# Side-chain substitutions in a minibinder against a PD-(D/E)XK nuclease domain protein

The target is a PD-(D/E)XK nuclease domain-containing protein from Prevotellaceae.

Target sequence: MALLYSTQKKENFVFEEHFRFILKNIFYLCGFKVSEEQQMSAGRIDLVVETSENIYILELKMSDNGGVVSASYQISSRHYADAYAASSKPVISLALEFDRQSRGLIDWKKL

Starting binder sequence: MSAEEREIVVRILEDRLIDYLRRNGVPYDEDEIEAAAEFAYDVLVIMLALDADDGFRARRRRRR

The predicted pose of the binder on its target:
Amino acid sequence: MALLYSTQKKENFVFEEHFRFILKNIFYLCGFKVSEEQQMSAGRIDLVVETSENIYILELKMSDNGGVVSASYQISSRHYADAYAASSKPVISLALEFDRQSRGLIDWKKL
Amino acid sequence: MSAEEREIVVRILEDRLIDYLRRNGVPYDEDEIEAAAEFAYDVLVIMLALDADDGFRARRRRRR
């Protein structure tokens, strides 16, 4: 059933999973190579986007869930960049913070 | 990049995503699609800037 997200909306529940699904599809439709890395380390879902120049490891956290500080910690503690160390492109890790109230990217950090 | 250019690109992203979801029978909330398209655009701008970065600007952005 493809309606799970809508049933959680009225509880004002965190919509991070549906939001990541939407972002994955947007980047895919833009022509980037996109990978989802589910359960690679402790069950955290990451998004990997490859451009012509770089491989981006994107970690998203909501402002009320630790934001860019928590995202930065997870990227470094889970060693995601090490999994791509042998690639021919540079690997860039981005910690991203989304704020539900302002509905936007309010902070980010390149590791 | 102007606010007009941003709005145009975001609209294109929204339209393409909605068309994709509709064709695949996936339900969606227009407000969530708009927010995600705006977020994706802002991340795209960051990635494009980093892709274009030359040796003069190659450095890690610190948490503000």

All structures and effects described here are computed predictions, untested by experiment.

## 1. A35->L and F39->V

In the binder's second helix, A35 touches target R103, while F39 lies against target F19, L23, L60, L96, F98 and L105. The design is expected to be a stronger binder than the start and becomes the parent sequence for further substitutions. L35 reaches target F15, F19 and R100, V39 meets F19, L23 and G104, and binder E38 gains a salt bridge to R103. Redistributing hydrophobic bulk may improve the fit, although neither substitution is isolated.

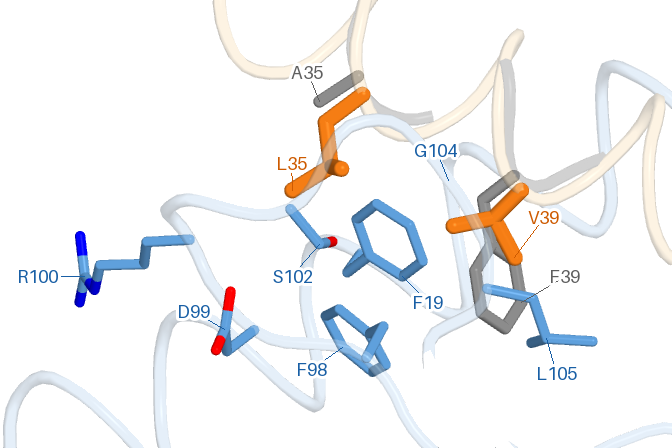
F39->V and A35->L near target F19, F98, R100 and L105, with old side chains gray, new ones orange and target residues blue. These views use one predicted model apiece and draw its polar contacts as dashes; some don't hold up in repeat predictions, and the text doesn't count them.

## 2. I33->V and L50->A

Binder I33 contacts target I22, and L50, farther along the second helix, contacts target Y56, I92 and K110. The design underperforms in silico and is set aside. The binder shifts, V33 has no lasting contact, and A50 makes only a backbone hydrogen bond to K110. Lost side-chain contact around Y56 is a plausible cause.

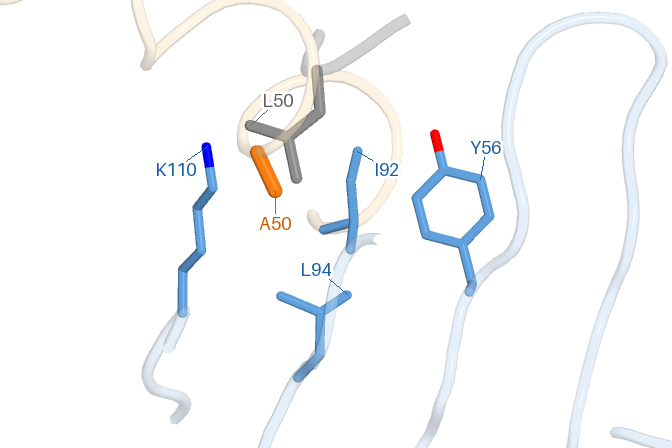
L50->A beside target Y56, I92 and K110.

## 3. D42->M, D51->Q and G55->K

Binder D42 hydrogen-bonds to the backbone of target L105, D51 bonds to target T51, N54 and Y56, and G55 grazes target E53. The predicted effect is strongly negative, so the parent sequence stays. M42 and Q51 touch L105 and E53, respectively, without hydrogen bonds, while K55 remains peripheral. Losing both polar anchors probably explains the decline.

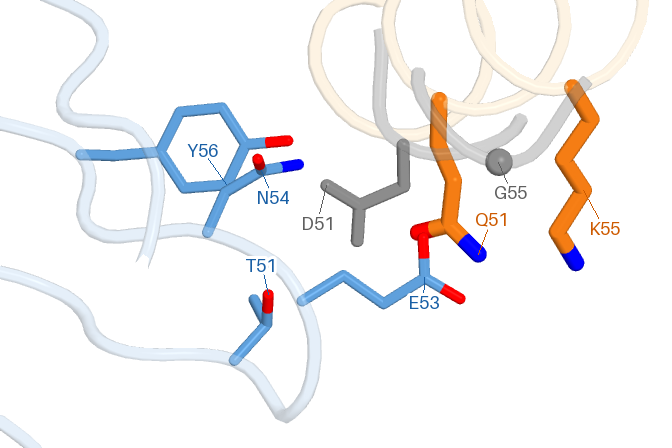
D51->Q and G55->K near target T51, E53, N54 and Y56.

## 4. R16->L, L17->R and D54->Q

In the binder's first helix, R16 bonds to the backbone of target L29 and L17 rests on target I26. Binder D54 bonds to target N54. This design is expected to be a weaker binder and is dropped. L16 touches L29, but both hydrogen bonds disappear and R17 leaves I26. A charged side chain probably suits that hydrophobic surface poorly.

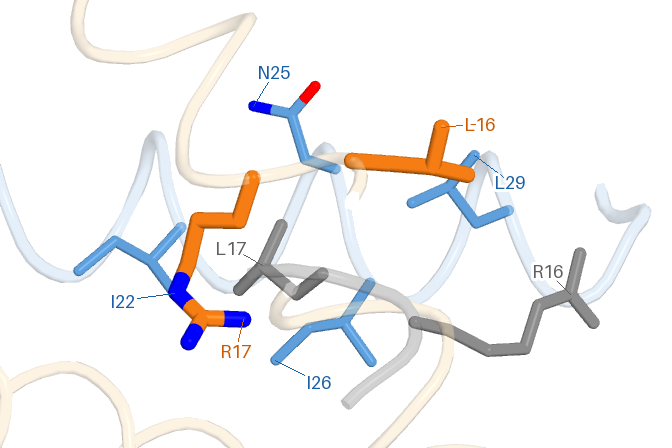
L17->R and R16->L facing target I22, I26 and L29.

## 5. E38->Q and L50->E

Binder E38 forms a salt bridge with target R103, and L50 contacts target Y56, I92 and K110. The predicted effect is neutral, leaving the parent sequence in place. Q38 still touches R103 and bonds to the G104 backbone. E50 retains Y56 and pairs with K110, suggesting that a long side chain can serve here even when acidic.

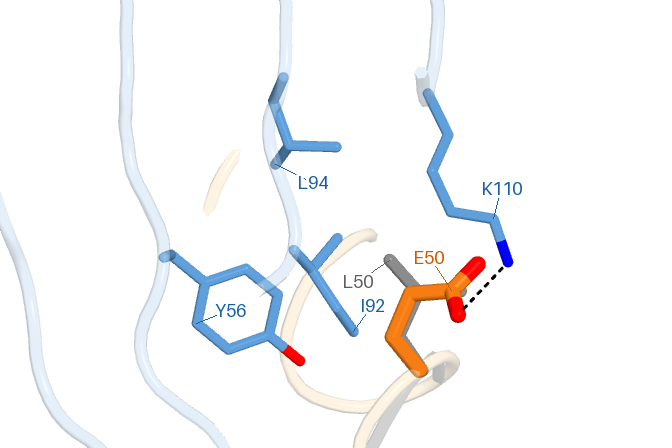
L50->E beside target Y56, I92 and K110.

## 6. E7->D and V39->H

Binder E7 has no persistent target contact, whereas V39 meets target F19, L23 and G104. In silico, the design underperforms and is not kept. D7 stays off the interface. H39 bonds to target S102 and G104, but binder L35 loses target F19 and I33 loses I22. The larger ring may gain its contacts at its neighbours' expense.

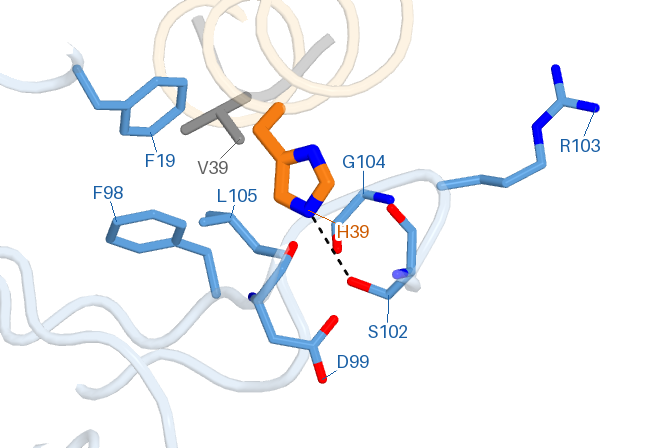
V39->H among target F19, S102, G104 and L105.

## 7. E32->T and I33->V

Early in the second helix, binder E32 touches target F15 and bonds to H18, while I33 touches target I22. Predicted binding is essentially unchanged, and the parent sequence is retained. T32 contacts F15 and I22, perhaps compensating as V33 withdraws. Tolerance of V33 here points to L50->A as the likelier liability in design 2.

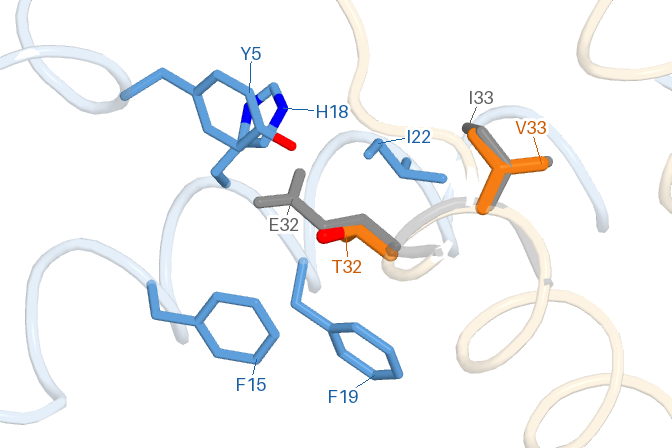
E32->T and I33->V near target F15, H18 and I22.

## 8. E38->Q, M47->Y and L50->P

Binder E38 pairs with target R103, M47 sits against target F27, V49 and Y56, and L50 also contacts Y56. The design is expected to be a much weaker binder and is discarded. No reliable bound arrangement emerges. Since Q38 is tolerated in design 5, the likelier causes are helix disruption by proline and crowding by tyrosine.

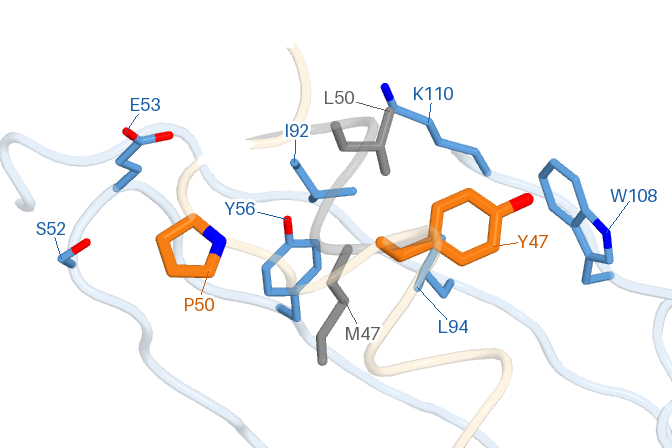
M47->Y and L50->P near target Y56, I92 and K110.

## 9. R16->K, V43->T and L50->V

Binder R16 bonds to target L29, V43 contacts target F27, L96 and L105, and L50 reaches target Y56, I92 and K110. The predicted effect is negative, and nothing carries forward. K16 only brushes L29, T43 meets F27 and L58, and V50 touches W108 and K110 but loses Y56. A hydroxyl in a hydrophobic patch and the shorter reach at position 50 may both contribute.

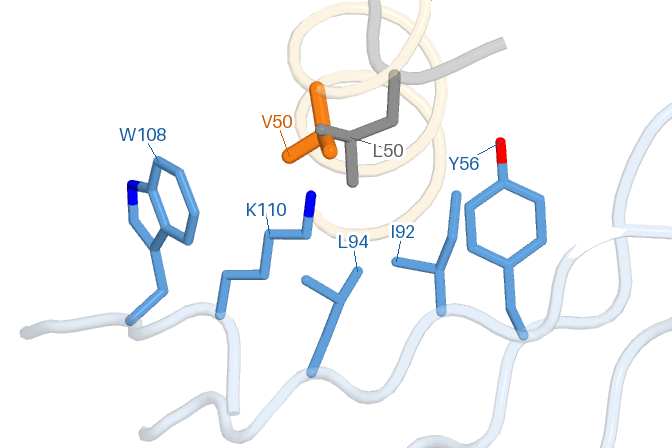
L50->V beside target Y56, W108 and K110.

## 10. L44->A and D54->P

Binder L44 touches target F27 and F32, and D54 bonds to target N54. The design performs much like the parent sequence in silico and does not replace it. Neither new residue holds a target contact, although binder M47 now reaches F32. Both original interactions appear dispensable.

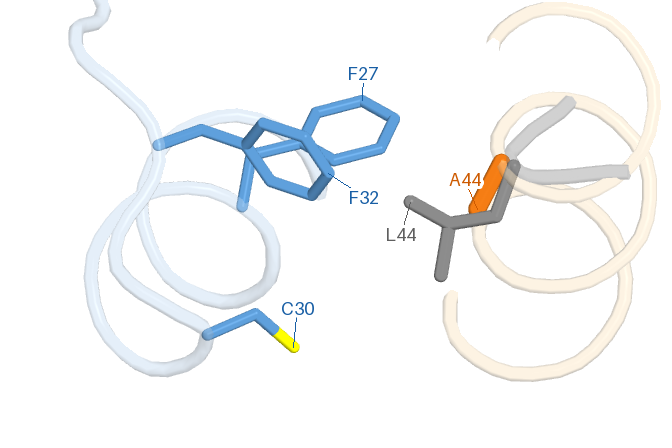
L44->A opposite target F27, C30 and F32.

## 11. Y20->W, I46->E and D51->E

Binder Y20 contacts target L29, I46 contacts target W108, and D51 bonds to target T51, N54 and Y56. A weaker binder is expected, so the parent sequence stands. W20 loses L29, E51 loses the N54 bond, and E46 puts a charge against W108. Binder A40 and M47 also lose target F27, suggesting a looser hydrophobic interface.

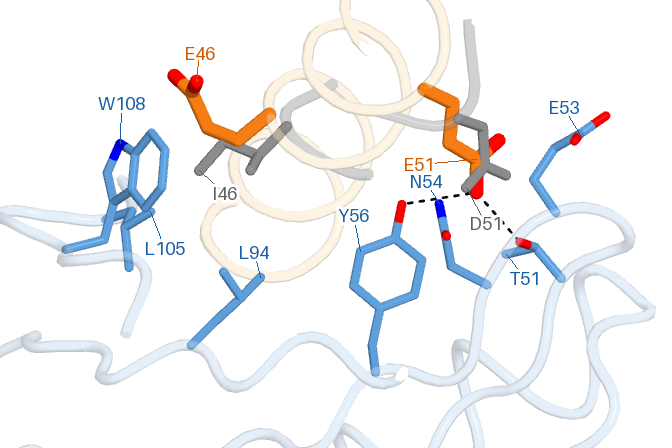
D51->E and I46->E near target T51, N54, Y56 and W108.

## 12. R16->S, E34->Y and E38->R

Binder R16 bonds to target L29, E34 skims target R103, and E38 forms a salt bridge with that arginine. The predicted effect is negligible, and the substitutions are not adopted. S16 and Y34 make only marginal contact, while R38 still lies against R103 despite their like charges. Neither the salt bridge nor the R16 bond seems essential.

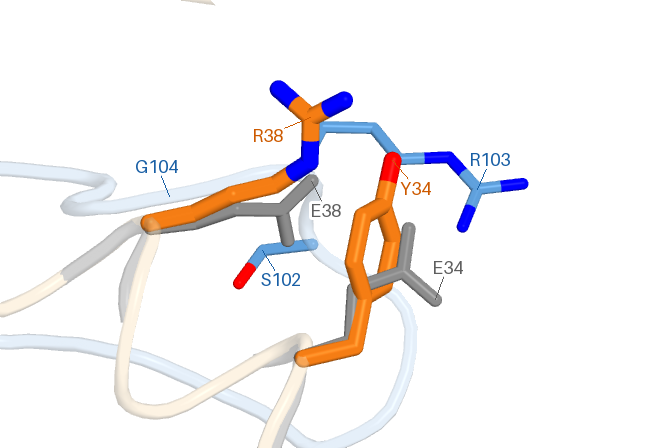
E38->R and E34->Y beside target S102, R103 and G104.

## 13. D42->G and M47->S

Binder D42 bonds to the target L105 backbone, and M47 contacts target F27, V49 and Y56. The design underperforms severely in silico and is abandoned. Its position on the target cannot be predicted with confidence. Glycine removes a bonding side chain and may destabilize the helix, while serine probably leaves a hydrophobic site unfilled.

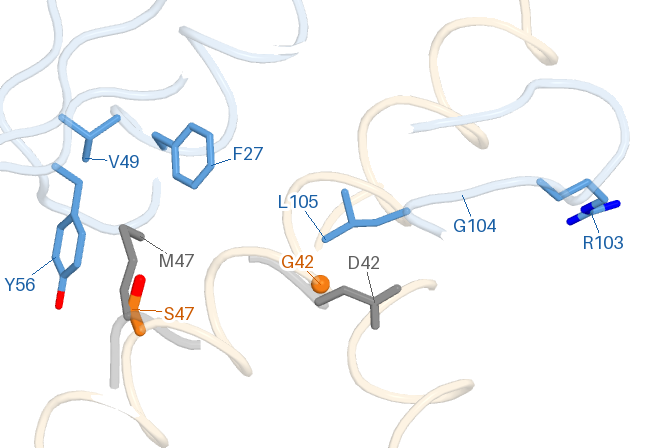
M47->S and D42->G near target F27, V49, Y56 and L105.

## 14. L21->F, I33->V and E38->L

Binder L21, in the first helix, has no stable target contact, while I33 touches target I22 and E38 pairs with target R103. The design outperforms the parent sequence in silico and replaces it. Binder F21 reaches target F21 and N25, L38 rests against R103, and V33 loses I22. The new aromatic contact is a plausible source of the gain, though it is not tested alone.

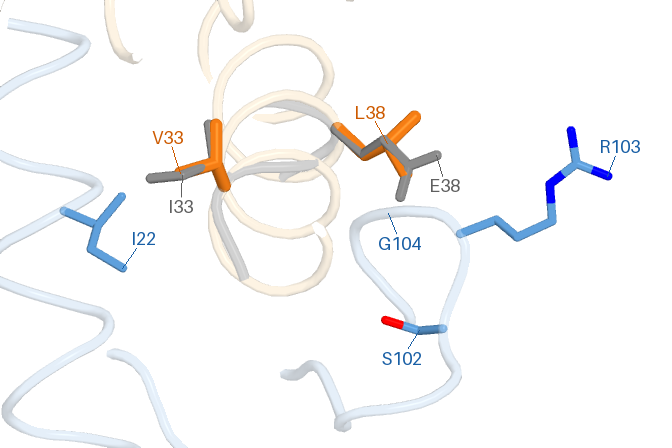
E38->L and I33->V near target I22 and R103.

## 15. R16->M, L38->D and L50->A

Binder R16 bonds to target L29, L38 touches target R103, and L50 contacts target Y56 and K110. The predicted effect is markedly negative, and the design is dropped. M16 lies against L29, but D38 loses R103. A50 meets L94 and bonds to K110 through the backbone, yet gives up Y56. As in designs 2 and 9, shortening position 50 may be costly.

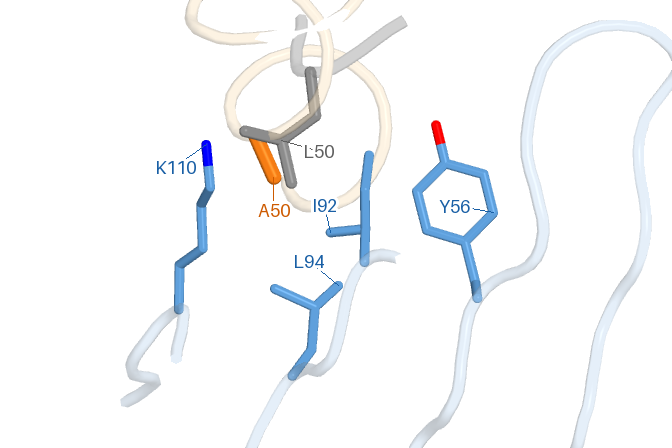
L50->A beside target Y56, L94 and K110.

## 16. R16->M, L17->A and V43->I

Binder R16 bonds to target L29, L17 contacts target N25 and I26, and V43 contacts target F27, L96 and L105. Expected to be a stronger binder, this design becomes the parent sequence. M16 touches L29, A17 retains I26, and I43 meets F27, L58 and L96. Binder F21 and V33 also reach target I22. Fuller hydrophobic packing at position 43 and closer seating of the first helix may share the credit.

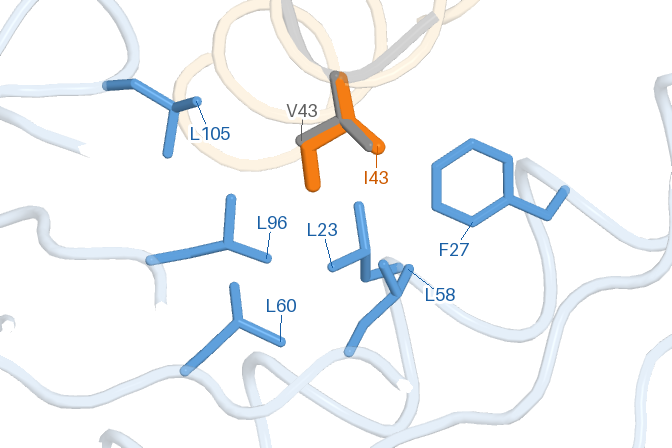
V43->I among target F27, L58, L96 and L105.

## 17. A17->I and L44->M

Binder A17 touches target I26, and L44 touches target F27 and F32. No appreciable change in binding is predicted, so the parent sequence remains. I17 adds target N25 and M44 adds C30, but binder L13, V26 and V33 lose contacts. The extra reach appears to redistribute packing without improving it.

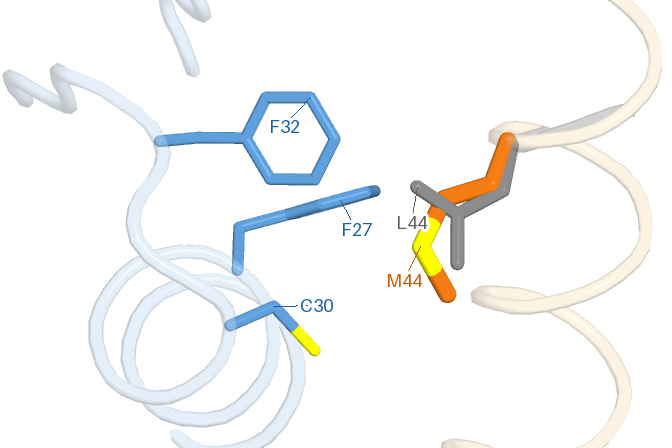
L44->M beside target F27, C30 and F32.

## 18. F21->Y and I46->K

Binder F21 contacts target F21, I22 and N25, while I46 contacts target W108. The design is expected to be a weaker binder and is not retained. Y21 bonds to N25 but loses target F21 and I22, and K46 lies against L105 and W108. Lost nonpolar contact and, as in design 11, a charge beside W108 are both plausible causes.

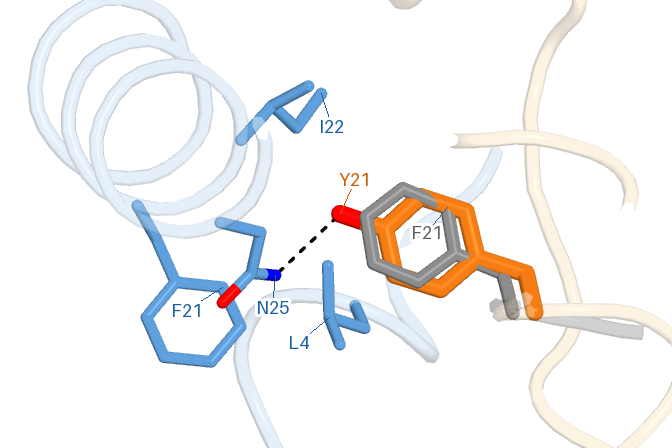
F21->Y near target F21, I22 and N25.

## Final design and predicted preferences

Design 16 is the best overall, combining the substitutions of designs 1, 14 and 16. It far outperforms the start in silico, and its interface is predicted with confidence.

Final binder sequence: MSAEEREIVVRILEDMAIDYFRRNGVPYDEDEVELAALVAYDILVIMLALDADDGFRARRRRRR

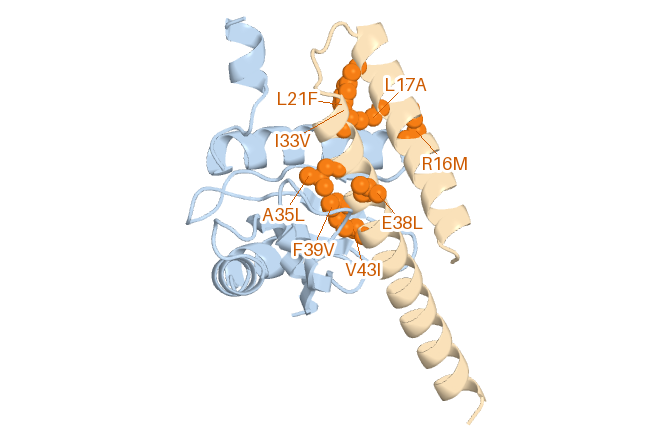
The final complex, with the target pale blue, the binder pale orange and side chains that differ from the start as orange spheres.

The predictions favor a largely hydrophobic second helix: binder L35 and V39 at target F19, I43 at F27, L58 and L96, I46 at W108, and M47 at F27, V49 and Y56. Position 50 appears to need a side chain long enough to reach target Y56, such as leucine or glutamate. Aspartates at binder positions 42 and 51 supply hydrogen bonds to the target L105 backbone and to T51, N54 and Y56. On the first helix, the favored residues are nonpolar at position 17, facing target I26, and phenylalanine at position 21, facing target F21 and I22. Binder positions 16, 33, 44 and 54 are more permissive, and position 38 needs no salt bridge.

The predictions disfavor charge at binder positions 17 and 46, histidine at 39, threonine at 43, short residues or proline at 50, and replacement of D42, M47 or D51. These preferences are inferred from substitutions made in combination, so individual contributions remain uncertain.